# Editing a minibinder against a NadR/Ttd14 AAA domain-containing protein

The target is a NadR/Ttd14 AAA domain-containing protein from Alphaproteobacteria.

Target sequence: MARLPGRKFFHFDEKDFDRPGMGRGGRCNGVDMSEKFVVISGCSGGGKSTLLAGLAARGFATVEEPGRRIVAQELAGEGRALPWVDMAAFARRAMAVALEDRARAENYEGRVFFDRGLIDAAIALEAAGGGELDRSLLAAHRYHRTVFLTPPWPEIYVTDPERQHGFEEAVAEYERLERAYPALGYEVVVLPKIGVSERVDFVRERLGIASNV

Starting binder: MSEELEALIEEYERLRRKYIGLVDQAIDHPSPKAAAEIEAVIEELREVRREMRKAIRELEAAQ

Co-folded model of the target and the binder:
Amino acid sequence: MARLPGRKFFHFDEKDFDRPGMGRGGRCNGVDMSEKFVVISGCSGGGKSTLLAGLAARGFATVEEPGRRIVAQELAGEGRALPWVDMAAFARRAMAVALEDRARAENYEGRVFFDRGLIDAAIALEAAGGGELDRSLLAAHRYHRTVFLTPPWPEIYVTDPERQHGFEEAVAEYERLERAYPALGYEVVVLPKIGVSERVDFVRERLGIASNV
Amino acid sequence: MSEELEALIEEYERLRRKYIGLVDQAIDHPSPKAAAEIEAVIEELREVRREMRKAIRELEAAQ
Repeated sequence: MARLPGRKFFHFDEKDFDRPGMGRGGRCNGVDMSEKFVVISGCSGGGKSTLLAGLAARGFATVEEPGRRIVAQELAGEGRALPWVDMAAFARRAMAVALEDRARAENYEGRVFFDRGLIDAAIALEAAGGGELDRSLLAAHRYHRTVFLTPPWPEIYVTDPERQHGFEEAVAEYERLERAYPALGYEVVVLPKIGVSERVDFVRERLGIASNV
Repeated sequence: MSEELEALIEEYERLRRKYIGLVDQAIDHPSPKAAAEIEAVIEELREVRREMRKAIRELEAAQ
């Protein structure tokens, strides 16, 4: 049997396993920017928007969730990626927007609080039948190790006249998040059912942020 | 500004807030019912806007 010419090695088969972006994070500048990106997620109707507004009022940078932006864009166009038309398409758009938002937030000073993020969108995509979680993508675009979840909060959910439906679905969403975040290596901290000022203080304390804002 | 136009502006703002709430809910819990509610409020917003334009034209014509 004749030997093949040359000892060419293939460097091609490792590109999907070996993340080039991770290799770029050289030891000389080994600052991990992910610790500045804090996700606030959880149950719909659990006070998340109010908490994000409270953080913003105290001078912290916040990033709005992708969903309203996508809905507005789709209503102005063909509407193919509206969540009630094609939830998987909506979730793919939400992942793209979340990646852009995270990349933009690299330029912000200090901690940045995200109203949901890439992981929330990826979980929504999986739940919509869009295949398994893209763990390589999620590992390449981490957030702070601690994620804060608003729990199901019936007392404020049922008194909102605009939110009289879907509490069971909100609980199911929350339960998916509560399982998925730890499975991806995050520590879930469930927010207490207290006022917004106290919730802000709770978040700051858990992150070790001084209260002099 | 006429009292009629003021009332229309207030109704427009009310419907805008309703629209935002329905969108937020539909993102979390999409359904044909949620879509129908959003479509209905969009039609209400269009109608109020038409009435606002009519009221403005009537004010200008009375000058």

All structures and binding changes here come from a computational model's assessment of predicted interfaces, not from measurement.

## The late turns of helix 1

What do p.Asp24Asn and p.Gln25Glu do to the starting binder?

Prediction: Predicted affinity is far lower, and the pose is uncertain. Binder Asp24 forms a salt bridge with target Arg68, which neutral asparagine cannot replace, while binder Gln25 only grazes target Glu162 and Arg163. The lost charge is a plausible cause.

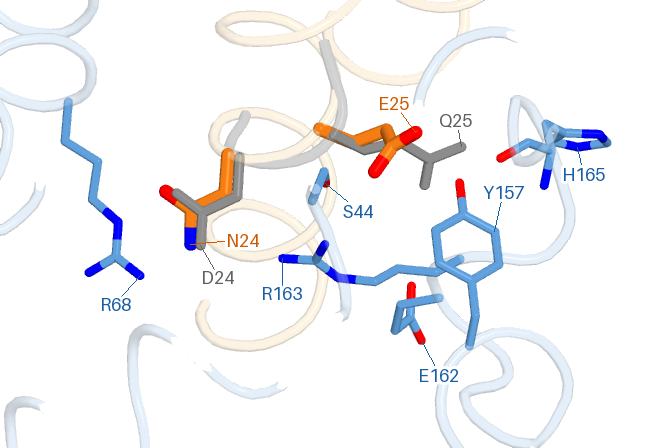
Edits p.Asp24Asn and p.Gln25Glu on the earlier pose near target Arg68 and Arg163, with old side chains gray, new ones orange and target residues blue. Each close-up shows one of several predicted models, with close polar atoms joined by dashes; the text counts only contacts that most of the models share.

How does a candidate with p.Asp24Glu and p.Asp28Tyr compare with the start?

Prediction: It is a poorer predicted binder, with no reliable pose. Glutamate keeps the charge facing target Arg68 but lengthens its reach. Tyrosine puts a bulky ring where binder Asp28 hydrogen-bonds to target Ser44. Either could spoil the fit.

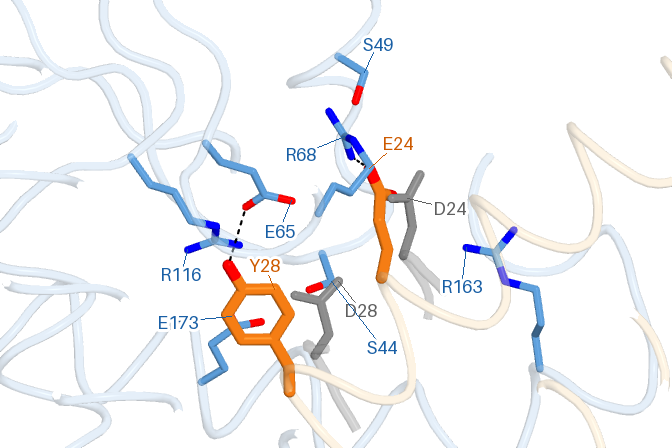
Edits p.Asp24Glu and p.Asp28Tyr, with target Ser44, Glu65 and Arg68.

What about p.Gln25Glu alone?

Prediction: This edit is predicted to strengthen binding and is carried forward. Binder Glu25 lies against target Arg163, Gln164 and His165, hydrogen-bonding to the backbone of the last two and to the histidine itself. Binder His29 and Glu37 gain hydrogen bonds too. This polar network probably helps, and the result implicates p.Asp24Asn in the first candidate's loss.

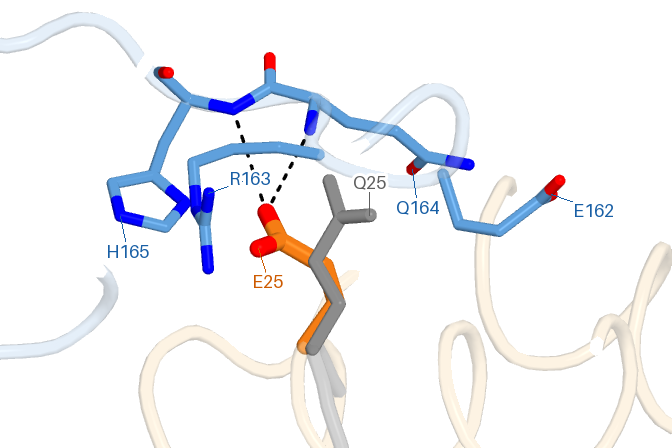
Edit p.Gln25Glu, with target Arg163, Gln164 and His165.

## Helix 2 and its partner helix

Does p.Ile38Met, in helix 2, change the best design so far?

Prediction: The candidate comes out far behind in the prediction and cannot be placed with confidence. Binder Ile38 rests against target Trp84. Methionine is also hydrophobic, but its longer, unbranched chain may suit that space poorly.

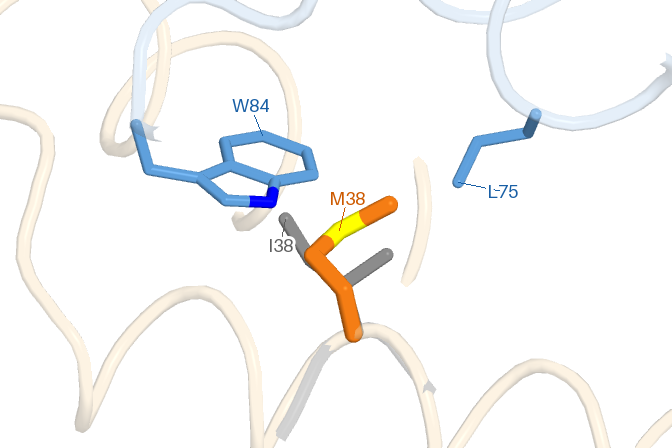
Edit p.Ile38Met on the earlier pose, with target Leu75 and Trp84.

What if p.Ile38Met comes with p.Tyr19Trp and p.Leu22Asp in helix 1?

Prediction: Again predicted affinity is much lower, with the pose unresolved. Binder Tyr19 normally meets target Leu75, and binder Leu22 meets target Glu162, which could repel an aspartate. Since the methionine alone causes a large loss, the other edits cannot be judged.

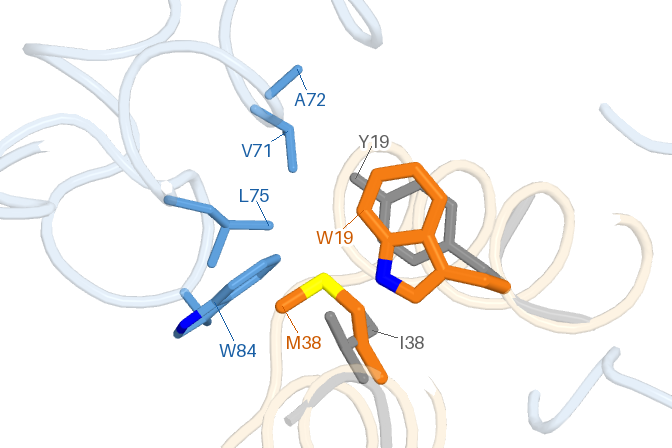
Edits p.Tyr19Trp and p.Ile38Met on the earlier pose, with target Leu75 and Trp84.

How do p.Ile9Glu in helix 1 and p.Ile42Trp in helix 2 fare?

Prediction: They give a better predicted binder, and both stay. Binder Ile42 touches target Leu75, whereas Trp42 spans target Ala72, Leu75 and Ala76, a nonpolar patch suited to a broad ring. Binder Glu9 gains a contact with target Pro5. The pose shifts, costing binder Ile27 its contact with target Val71 and binder His29 its hydrogen bond to target His165. Wider packing may explain the gain, but neither edit is tested alone.

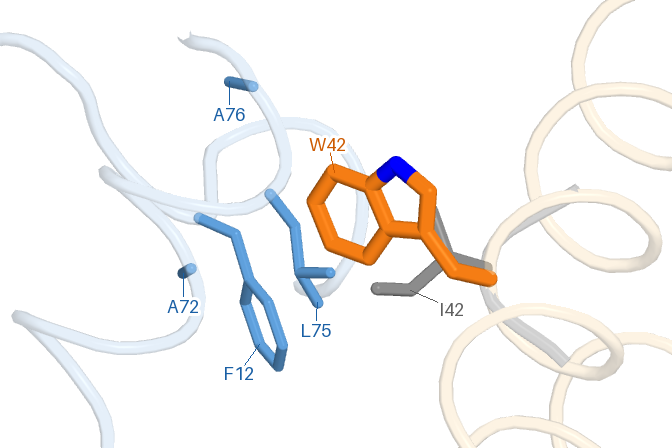
Edit p.Ile42Trp near target Ala72, Leu75 and Ala76, with the old binder laid onto the new pose.

What follows from p.Val23Ala in helix 1 with p.Arg49Lys in helix 2?

Prediction: The pair is predicted to weaken binding greatly, leaving no dependable pose. Binder Val23 sits against target Arg68 and Val71, and binder Arg49 against target Phe10. Both replacements offer less surface for packing.

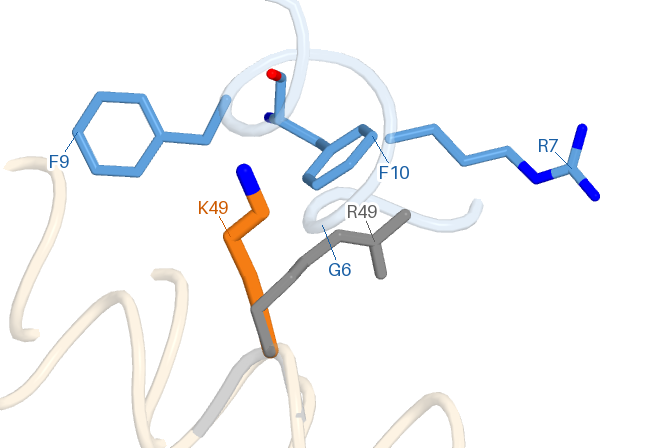
Edit p.Arg49Lys on the earlier pose, with target Phe9 and Phe10.

And p.Arg49Lys by itself?

Prediction: Predicted affinity is about the same, and the edit is not kept. Binder Lys49 has no lasting target contact, so touching target Phe10 seems dispensable. That points to p.Val23Ala in the previous loss, perhaps because alanine leaves a gap.

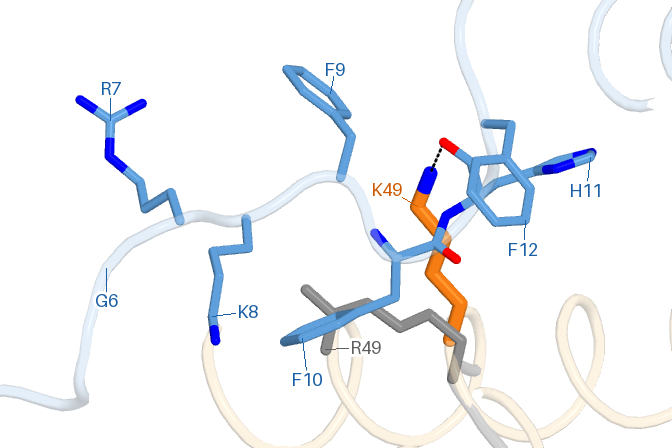
Edit p.Arg49Lys, with target Arg7, Phe9 and Phe10.

## Helix 1 and the connecting loop

What happens with p.Ile27Lys in helix 1 and p.Ser31Tyr in the loop?

Prediction: This is a far poorer predicted binder, and its placement is uncertain. Binder Ile27 nestles against target Gly67, Arg68 and Phe90, where lysine would bring a positive charge beside an arginine. Binder Ser31 only brushes target Trp84 and Gln164, but tyrosine needs much more room. The effects cannot be separated.

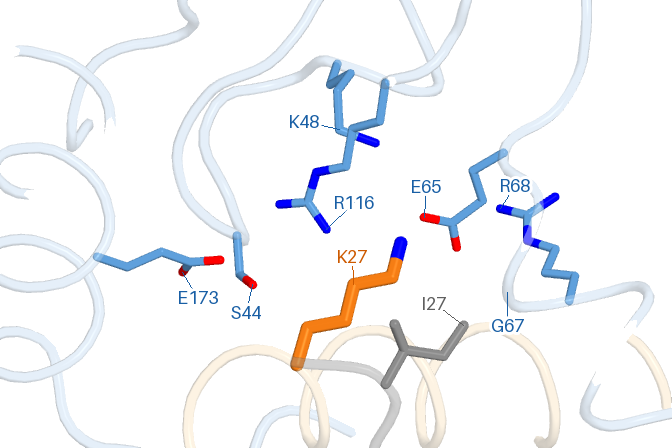
Edit p.Ile27Lys on the earlier pose, with target Gly67 and Arg68.

Where do p.Lys18Met and p.Leu22Met, both in helix 1, leave the design?

Prediction: They leave it far behind in the prediction. The pose moves, binder residue 18 loses its faint contact with target Glu162, and binder Met22 merely grazes that glutamate where leucine packed against it. Looser packing and the loss of a nearby positive charge may both contribute.

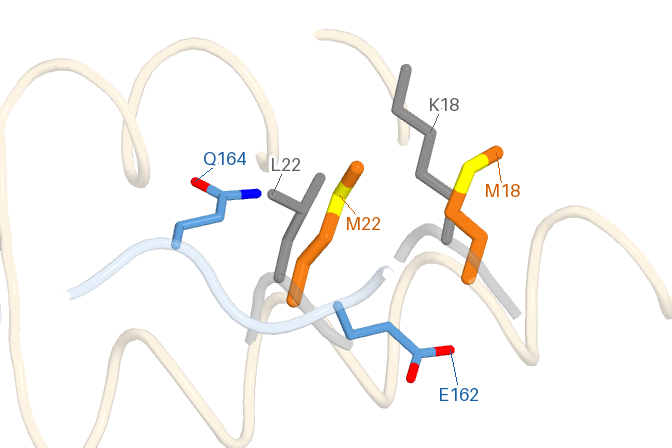
Edits p.Lys18Met and p.Leu22Met, with target Glu162 and Gln164.

How does p.Leu22Lys fare together with p.Arg49Thr?

Prediction: Predicted affinity is markedly lower. Binder Lys22 makes no stable contact with target Glu162 despite its opposite charge, and binder Thr49 lets go of target Phe10. In the shifted pose, binder Ile27 and His29 gain packing, but binder Asp28 loses a salt bridge to target Arg116 and binder Trp42 leaves target Ala76. The cost may thus be spread across the interface.

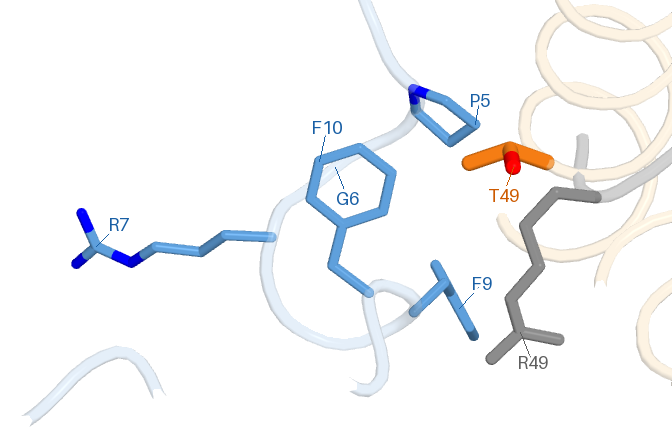
Edit p.Arg49Thr, with target Arg7, Phe9 and Phe10.

## Across both helices

What is the effect of p.Ile20Asp in helix 1 with p.Ala35Gly and p.Ile38Val in helix 2?

Prediction: The candidate comes out ahead in the prediction and becomes the best design so far. Binder Asp20 keeps isoleucine's packing against target Arg68 and adds a salt bridge. Binder Val38 still meets target Trp84, while binder Gly35 has little contact with it. As the pose adjusts, binder Glu39 hydrogen-bonds to that tryptophan and binder Ile27 regains target Val71. Charge pairing and extra room around the ring may both help, though no edit is isolated.

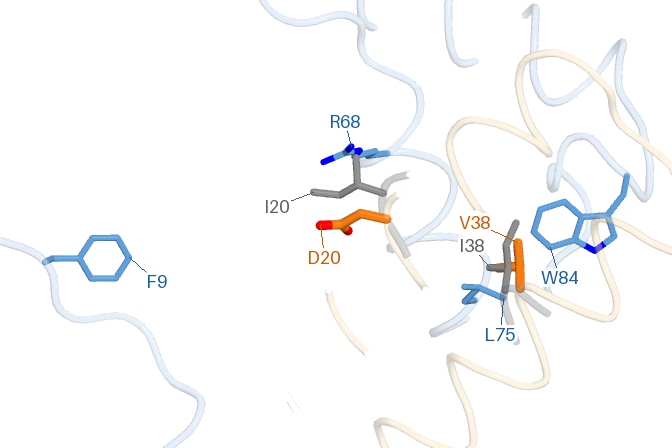
Edits p.Ile20Asp and p.Ile38Val, with target Arg68, Leu75 and Trp84.

What do p.Glu9Lys in helix 1 and p.Pro30Glu in the loop bring?

Prediction: They are predicted to weaken binding sharply. Binder Pro30 fits against target Pro83 and Trp84, whereas Glu30 touches target Met87 instead. Binder residue 9 has no persistent contact in either form. Losing proline's rigid, nonpolar ring is the likelier cause, and new contacts from binder Arg17 and Lys18 to target Glu162 do not compensate.

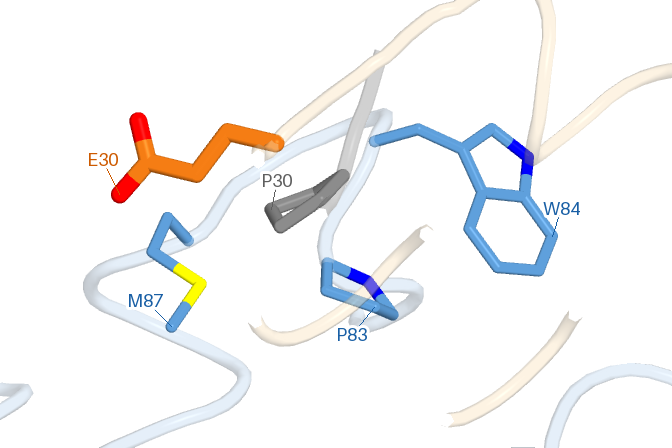
Edit p.Pro30Glu, with target Pro83, Trp84 and Met87.

How does p.Val23Phe in helix 1 perform with p.Ile56Ala in helix 2?

Prediction: The result is a much poorer predicted binder. Binder Phe23 adds target Gly67 to valine's partners, but binder Tyr19, Asp20 and Ile27 lose packing against target Leu75, Arg68 and Gly67 respectively, despite gains elsewhere. The ring may crowd its neighbours. Binder residue 56 stays clear of the target, although an effect on the fold remains possible.

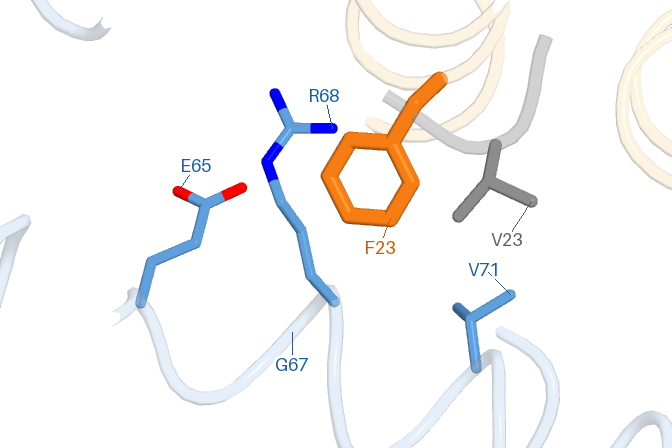
Edit p.Val23Phe, with target Gly67, Arg68 and Val71.

What comes of p.Glu25Ala and p.Ala26Gly in helix 1?

Prediction: The candidate comes out roughly level in the prediction and is not adopted. Binder residue 25 loses the salt bridge it now makes with target Arg163, and binder residue 26 loosens its contact with target Trp84. Binder Asp24 picks up Arg163 and binder Leu22 packs against target Glu162, which may offset the losses.

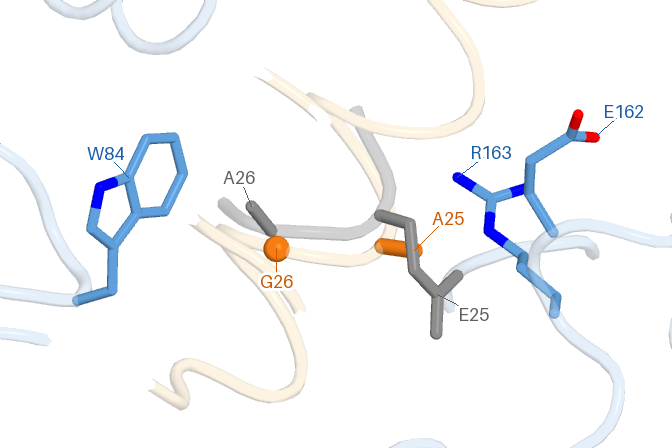
Edits p.Glu25Ala and p.Ala26Gly, with target Trp84, Glu162 and Arg163.

## The whole interface

The best design overall carries p.Ile9Glu, p.Ile20Asp, p.Gln25Glu, p.Ala35Gly, p.Ile38Val and p.Ile42Trp. Its predicted affinity is far higher than the start's, and its interface is modelled with confidence.

Final binder: MSEELEALEEEYERLRRKYDGLVDEAIDHPSPKAGAEVEAVWEELREVRREMRKAIRELEAAQ

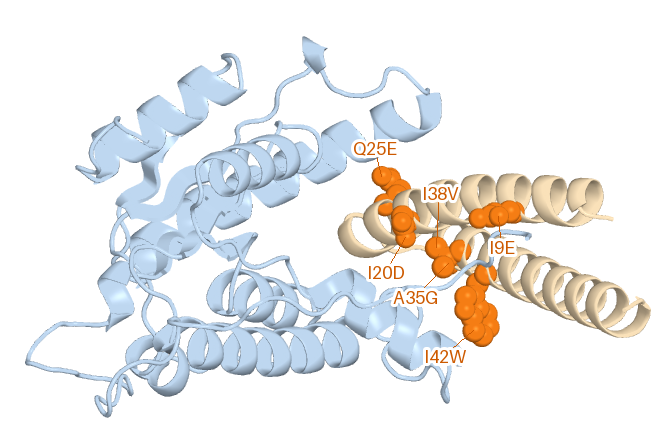
The final complex, with the target pale blue, the binder pale orange and side chains that differ from the start as orange spheres.

The predictions favor acidic side chains facing the target's arginines: binder Asp20 and Asp24 at Arg68, and binder Glu25 at Arg163, where Asp24 may be able to stand in. Binder Asp28 supplies a hydrogen bond to target Ser44.

They also favor closely fitted nonpolar groups. Binder Val23 and Ile27 cover target Val71 and its surroundings, and the rings of binder Tyr19 and Trp42 meet target Leu75. Around target Trp84, the preferred arrangement is binder Pro30, a compact branched residue at 38 and a hydrogen bond from Glu39.

The clearest things to avoid in the binder are methionine at 38 and loss of the charge at 24. Candidates that resize Val23, put a charge at 27 or 30, or replace Leu22 also have much lower predicted affinity, though each of those edits comes with others.